# An antibody Fv against the ribonuclease P protein component

The surface that the Fv covered on the ribonuclease P protein component combined a helix, rich in lysine and glutamate, with a neighbouring strand and loop. Such a surface offers charges for pairing, long side chains for packing and backbone for hydrogen bonding.

Target sequence: MKKQYRVKKSEEIEKIIKEKNYKSNPYLTLYKRNNTETGHFRYAISVGKKIGNAVERNRIKRLITAVIDNLSIDLDSSTDVFIIARVQIKELSYDELKKQLEYLFRKQKLIKGEKNG

Starting Fv: VH: QVQLEQSGAEVKKPGSSVKVSCKASGPTLSNYVVSWVRQAPGQGLEWMGRINPLSGITNYAQKFQGRVTFTADKSTATSYMELRSLKSEDTAVYYCARPGGDFPSWGLQVWGLGTTVTVSS VL: DIVMTQSPLSLPVIPGEPASISCRSSQSPLDPNIEPSVDWYLQKPGQSPQLLIYLDFFRASGVPDRFSGSGSGTDFTLTISRVEAEDVGVYYCLQIHGDLLLTFGGGTKLEIK

All structures and binding effects here were predicted, not measured. Each step applied three edits to the parent, the best design up to that point. Binder residues are marked HC (heavy chain) or LC (light chain) and numbered sequentially along each chain; unmarked residues belong to the target.

## The light chain along the helix

Step 1 combined LC Asp31Phe, Leu55His and Phe58Tyr, and was predicted to be strongly deleterious. In the parent, LC Asp31 hydrogen-bonded to Tyr22, LC Leu55 lay against Lys99 and Gln100, and LC Phe58 against Lys99 and Glu102. The variant could not be placed reliably, perhaps because it removed a hydrogen-bonding group and made two packing residues more polar.

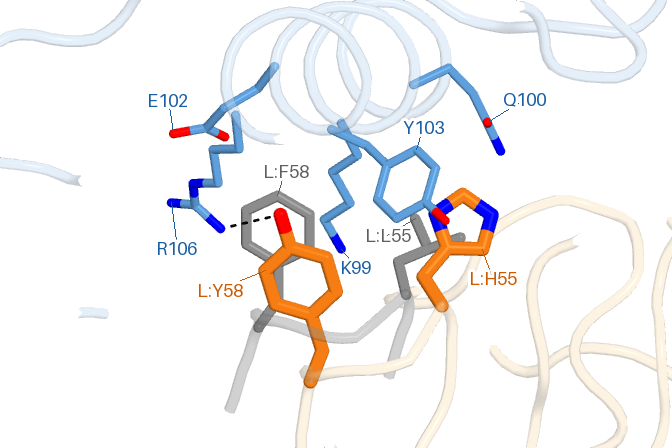
LC Phe58Tyr and Leu55His near Lys99, Gln100 and Glu102, with old side chains gray, new ones orange and target residues blue. These views use one predicted model apiece and draw its polar contacts as dashes; the discussion ignores those that don't recur across predictions.

Step 2, LC Tyr54Gln, Asp56Asn and Gly98Arg, came out far behind in the prediction. LC Tyr54 and Gly98 had only grazed the target, whereas LC Asp56 had rested on Tyr103 and formed a salt bridge with Lys107. No dependable complex emerged. Asparagine keeps the shape of aspartate without its charge, making that bridge a plausible casualty.

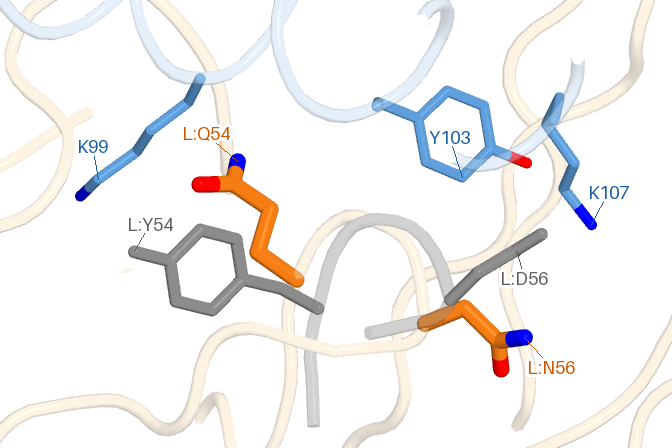
LC Asp56Asn and Tyr54Gln with Lys99, Tyr103 and Lys107.

Step 3, HC Phe103Pro with LC Pro36Val and Leu100Ser, was predicted to be beneficial and became the parent. LC Val36 kept the backbone hydrogen bond that proline had made to Tyr103. HC position 103 lost a faint contact with Glu96, and LC position 100 had no lasting contact before or after. The contacts did not explain the gain.

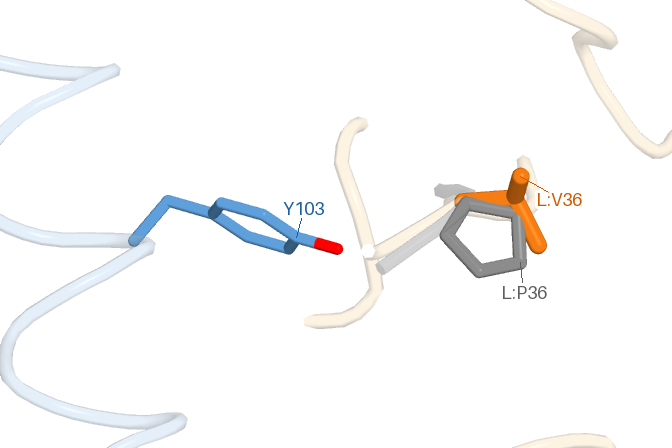
LC Pro36Val beside Tyr103.

## CDR-H3 and CDR-L2 on the helix face

In step 4, HC Trp106Tyr with LC Pro32Lys and Leu55Asn was expected to hurt badly. HC Trp106 had covered Glu96 and Gln100, while LC Pro32 skimmed Lys23 and LC Leu55 skimmed the helix. The variant's placement was uncertain; a smaller ring and a new positive charge near Lys23 were both possible causes.

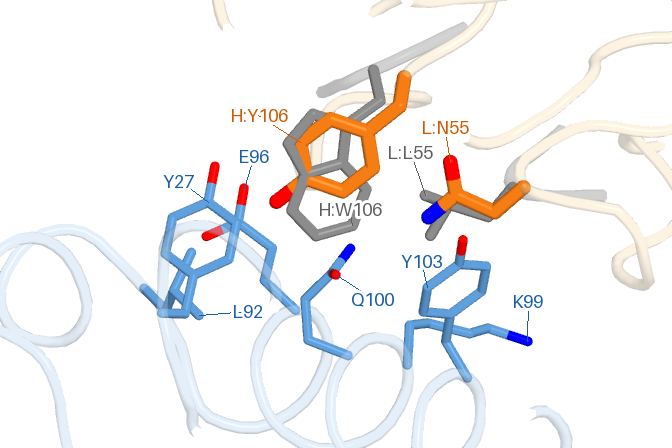
HC Trp106Tyr and LC Leu55Asn among Tyr27, Glu96, Lys99 and Gln100.

Step 5 introduced HC Pro104Tyr with LC Asp56Thr and Phe58Leu, and fell far behind in the prediction. HC Pro104 had sat against Glu96 and Lys99, and LC Phe58 had spanned Lys99, Glu102 and Tyr103. With both reshaped and the charge facing Lys107 removed, no convincing binding mode was found.

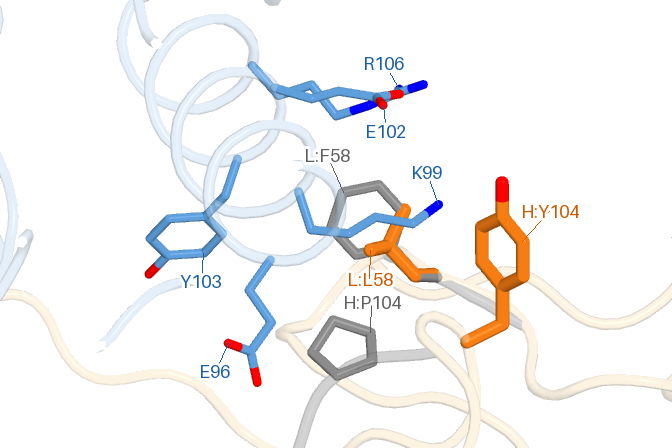
LC Phe58Leu and HC Pro104Tyr, laid onto the parent's pose, near Glu96, Lys99, Glu102 and Tyr103.

For step 6, LC Pro32Met, Tyr54His and Phe57Tyr were predicted to be strongly deleterious. The first two positions had been peripheral, but LC Phe57 had pressed against Tyr103, Arg106 and Lys107. The modelled complex was too uncertain to show whether the added hydroxyl mattered.

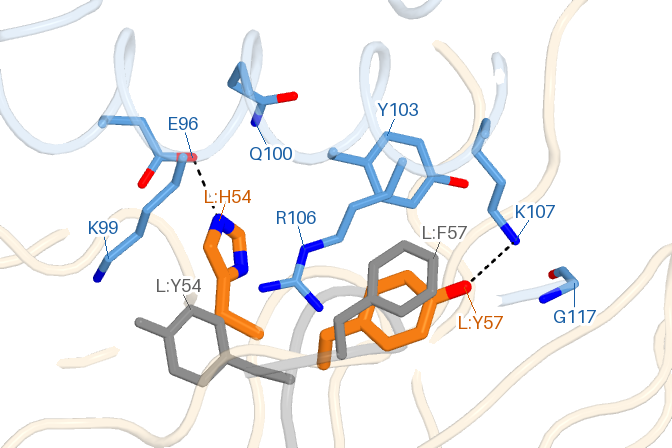
LC Phe57Tyr and Tyr54His with Lys99, Tyr103, Arg106 and Lys107.

## The acidic patch

Step 7, HC Ser30Arg and Gly101Pro with LC Leu101Pro, came out far ahead in the prediction and was carried forward. HC Ser30 had made no persistent contact, but the longer, positively charged arginine formed a salt bridge with Glu96 and hydrogen-bonded to the Glu91 backbone. Elsewhere, LC Glu35 lost its packing and salt bridge with Lys107. The arginine offered the most visible explanation, although the prolines, which did not engage the target, may have helped by stiffening their loops.

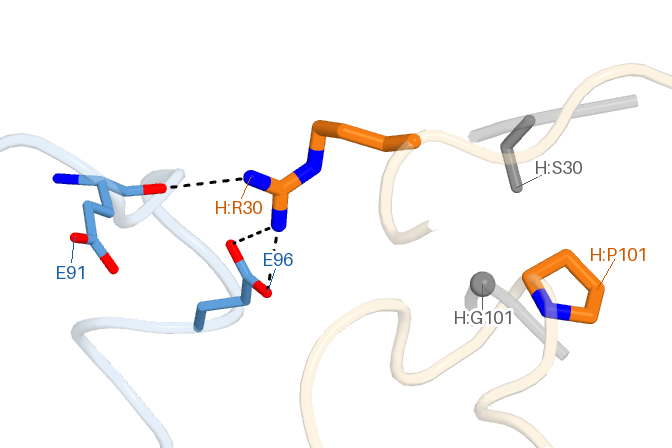
HC Ser30Arg and Gly101Pro with Glu91 and Glu96.

## CDR-L1 and CDR-L2 around the target's tyrosines

Step 8, LC Asn33Tyr, Ser37Ala and Phe58His, was expected to hurt greatly. LC Asn33 had hydrogen-bonded to Tyr22 and paired backbones with Ser24, while LC Ser37 and Phe58 both met Tyr103. The variant had no trustworthy placement. A bulky ring may have crowded the strand, or packing on the helix may have suffered.

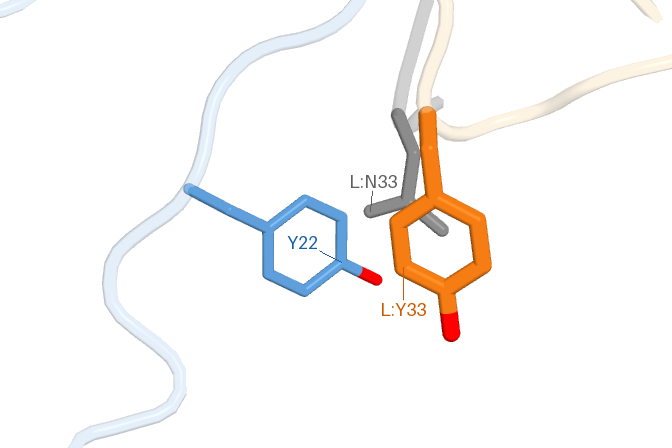
LC Asn33Tyr beside Tyr22.

In step 9, LC Val36Arg, Leu55Phe and Phe58Leu came out far behind in the prediction. LC Val36 had bonded to Tyr103 through its backbone, and LC Leu55 had leaned on Gln100. Enlarging both while removing the ring of LC Phe58 plausibly spoiled the fit, though the new contacts could not be established.

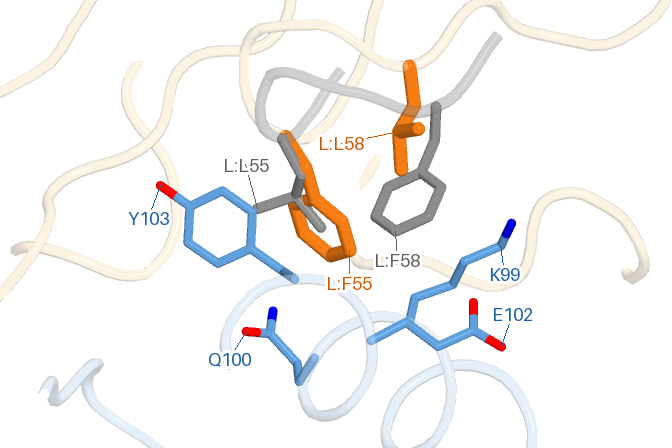
LC Leu55Phe and Phe58Leu with Lys99, Gln100, Glu102 and Tyr103.

Step 10 brought LC Tyr54Val, Leu55Met and Phe57Tyr, and was predicted to be strongly deleterious. LC Met55 reached Tyr103 as well as Gln100, and LC Tyr57 kept the parent's contacts with Tyr103 and Arg106. However, LC Val54 no longer brushed Lys99, and the unedited HC Trp106 lost its hydrogen bond and packing with Tyr27. That indirect loss may have outweighed the gains, which included renewed packing of LC Glu35 against Lys107.

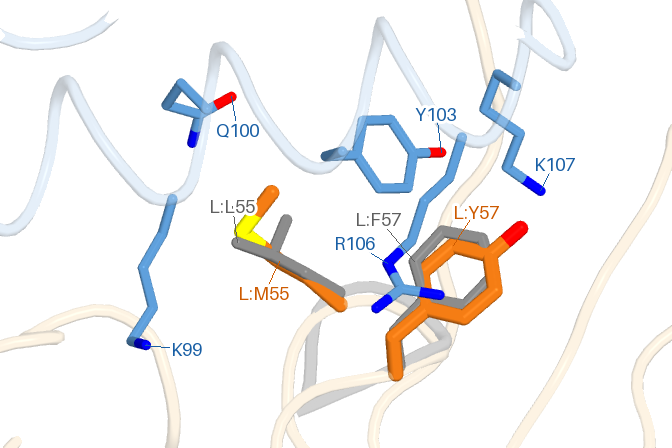
LC Phe57Tyr and Leu55Met with Gln100, Tyr103 and Arg106.

## The heavy chain around Glu96

Step 11, HC Ser105Leu and Trp106Phe with LC Val36Ser, was expected to hurt. HC Trp106 had hydrogen-bonded to Tyr27 and nestled among Tyr27, Leu92, Glu96, Lys99 and Gln100. Phenylalanine, smaller and lacking the indole NH, retained only Glu96 and Gln100, a likely source of the decline. HC Leu105 replaced serine's hydrogen bond to Glu96 with one from its backbone, and LC Ser36 preserved the backbone bond to Tyr103.

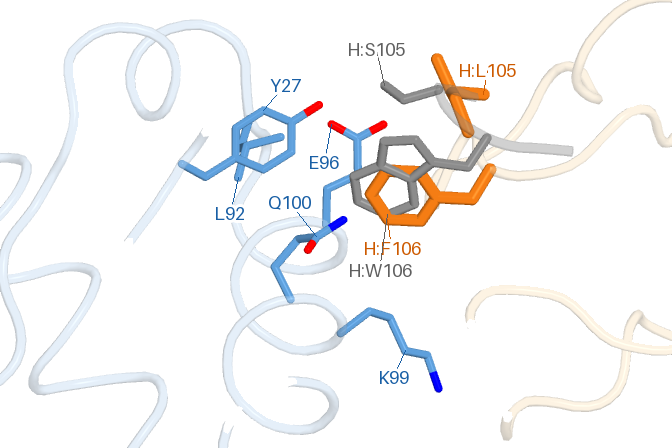
HC Trp106Phe and Ser105Leu with Tyr27, Leu92, Glu96 and Gln100.

Step 12 joined HC Ser105Tyr and Trp106Phe to LC Phe58Tyr, and came out far behind in the prediction. HC Phe106 again missed Tyr27 and Leu92, HC Tyr105 traded hydrogen bonding to Glu96 for packing, and HC Arg30 lost its links to Glu91 and Glu96. LC Tyr58 bonded to the Lys99 backbone but left Glu102 and Tyr103. The damage appeared to be spread over both chains.

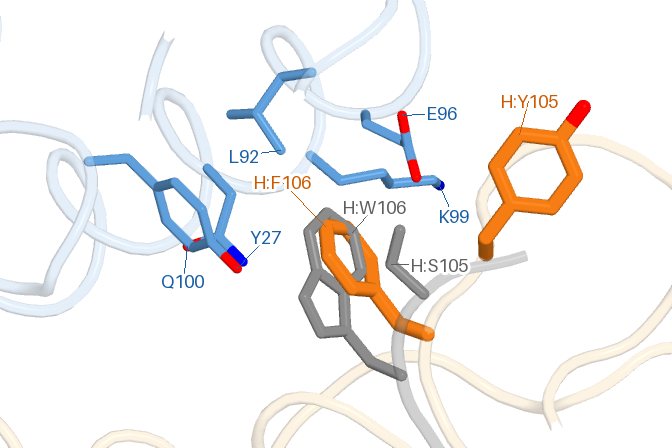
HC Trp106Phe and Ser105Tyr with Tyr27, Leu92, Glu96 and Lys99.

In step 13, HC Arg30Tyr and Ser105Ala with LC Tyr54Met were predicted to be strongly deleterious. The HC edits removed the charge and the hydroxyl that had engaged Glu96, whereas LC Tyr54 had been only marginally in touch with Lys99. No reliable arrangement resulted, possibly because the glutamate had lost these polar partners.

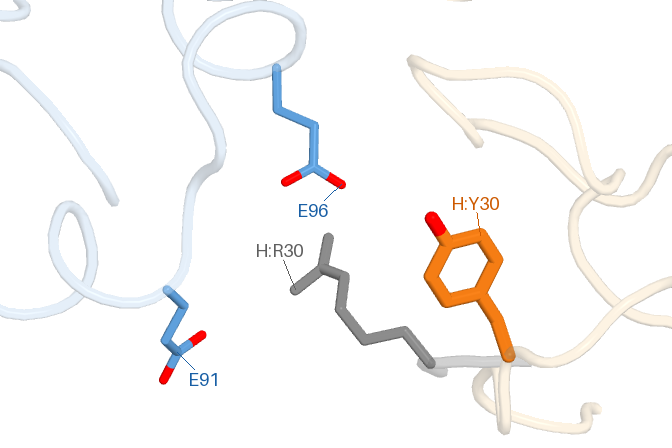
HC Arg30Tyr with Glu91 and Glu96.

## Loops spanning strand and helix

Step 14, LC Val36Ala, Leu55Pro and Gly98Ser, was expected to hurt severely. The parent's residues had met Tyr103, Gln100 and, faintly, Pro26, respectively. Proline might have distorted CDR-L2, but the variant's position on the target was too doubtful to tell.

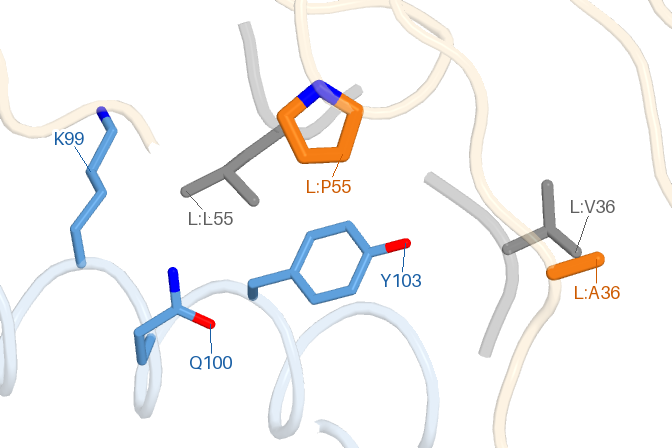
LC Leu55Pro and Val36Ala with Lys99, Gln100 and Tyr103.

Step 15, HC Ser105Lys with LC Ile34Leu and Ile96Arg, was expected to help and became the parent. Where HC Ser105 had hydrogen-bonded to Glu96, lysine lay along Leu92 and Glu96. LC Leu34 covered Ser24 and Asn25 as isoleucine had, and LC position 96 still made no sustained contact. A long, positive side chain may have suited this partly nonpolar, partly acidic patch, offsetting the accompanying loss of HC Arg30's bonds to Glu91 and Glu96.

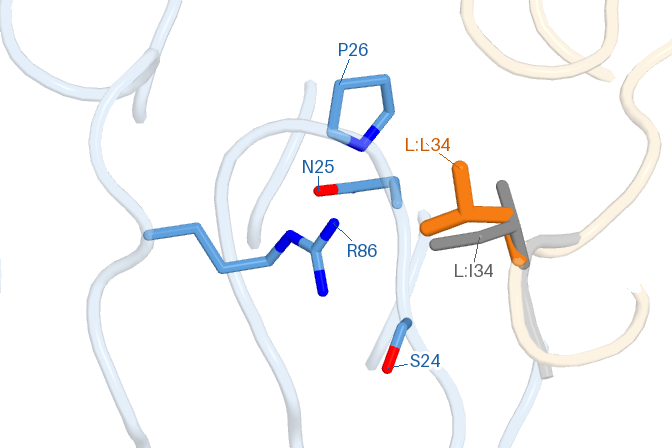
LC Ile34Leu with Ser24, Asn25, Pro26 and Arg86.

In step 16, HC Tyr32Glu with LC Glu35Val and Asp56Ser came out far behind in the prediction. HC Tyr32 had no regular partner, but LC Glu35 had spanned Lys23 and Tyr103 while pairing backbones with Ser24, and LC Asp56 had held Lys107. Removing acidic groups beside these lysines probably weakened charge complementarity, although no credible complex was available to show it.

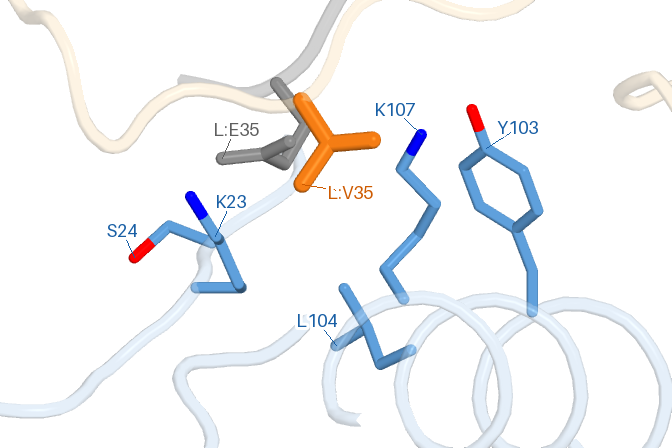
LC Glu35Val with Lys23, Ser24, Tyr103 and Lys107.

Step 17, HC Lys105Tyr with LC Leu34Ser and Phe58Glu, was predicted to be strongly deleterious. All three edits replaced packing residues, and the variant's binding mode remained unresolved. LC Ser34 offered less surface to Ser24 and Asn25, while LC Glu58 may have been repelled by Glu102, which the phenyl ring had touched.

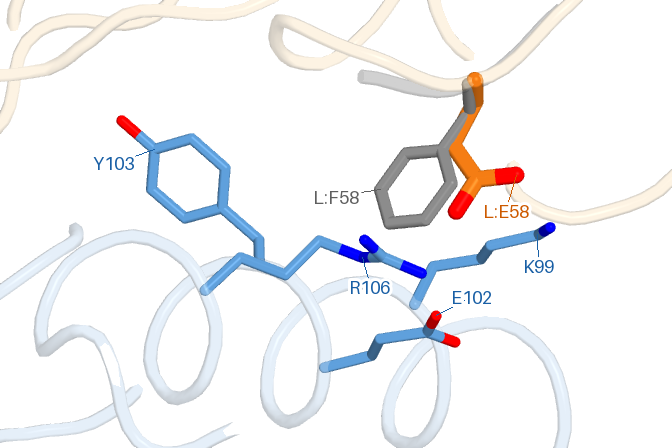
LC Phe58Glu, laid onto the parent's pose, near Lys99, Glu102 and Tyr103.

## The interface as a whole

The best design came from step 15 and stood far ahead of the start in the prediction. It carried HC Ser30Arg, Gly101Pro, Phe103Pro and Ser105Lys, together with LC Ile34Leu, Pro36Val, Ile96Arg, Leu100Ser and Leu101Pro.

Final Fv: VH: QVQLEQSGAEVKKPGSSVKVSCKASGPTLRNYVVSWVRQAPGQGLEWMGRINPLSGITNYAQKFQGRVTFTADKSTATSYMELRSLKSEDTAVYYCARPGPDPPKWGLQVWGLGTTVTVSS VL: DIVMTQSPLSLPVIPGEPASISCRSSQSPLDPNLEVSVDWYLQKPGQSPQLLIYLDFFRASGVPDRFSGSGSGTDFTLTISRVEAEDVGVYYCLQRHGDSPLTFGGGTKLEIK

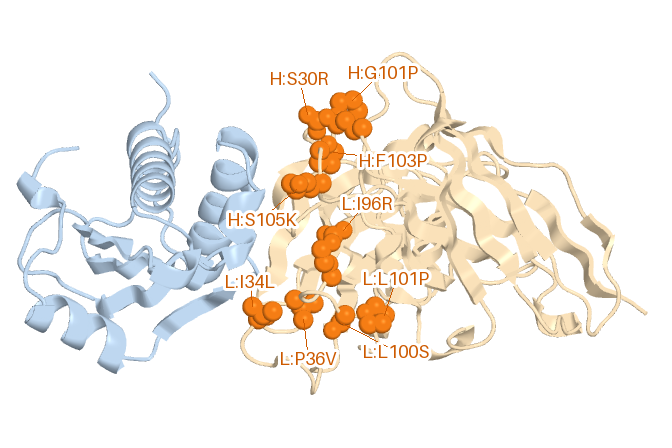
The whole final complex, with the target pale blue, the binder pale orange and side chains that differ from the start as orange spheres.

Because edits always came in groups, the preferences of single positions remained inferences. On the helix, the predictions favored a light-chain cluster around Tyr103: LC Ser37, an acidic LC Asp56 paired with Lys107, and plain aromatic rings at LC Phe57 and Phe58. Along the strand, they favored a small polar LC Asn33 at Tyr22, an aliphatic LC Leu34, and LC Glu35 beside Lys23.

In the heavy chain, they favored HC Trp106, whose large ring both packed and hydrogen-bonded to Tyr27, and a compact HC Pro104. They also favored a long, positive side chain near Glu96, supplied first by HC Arg30 and later by HC Lys105.

The changes to avoid, on these predictions, were neutralizing LC Asp56, shrinking HC Trp106, and replacing LC Phe57 or Phe58, even with tyrosine. Every variant that altered LC Tyr54 or Leu55 also fell behind, so sparse contact was no assurance that a position was free to change.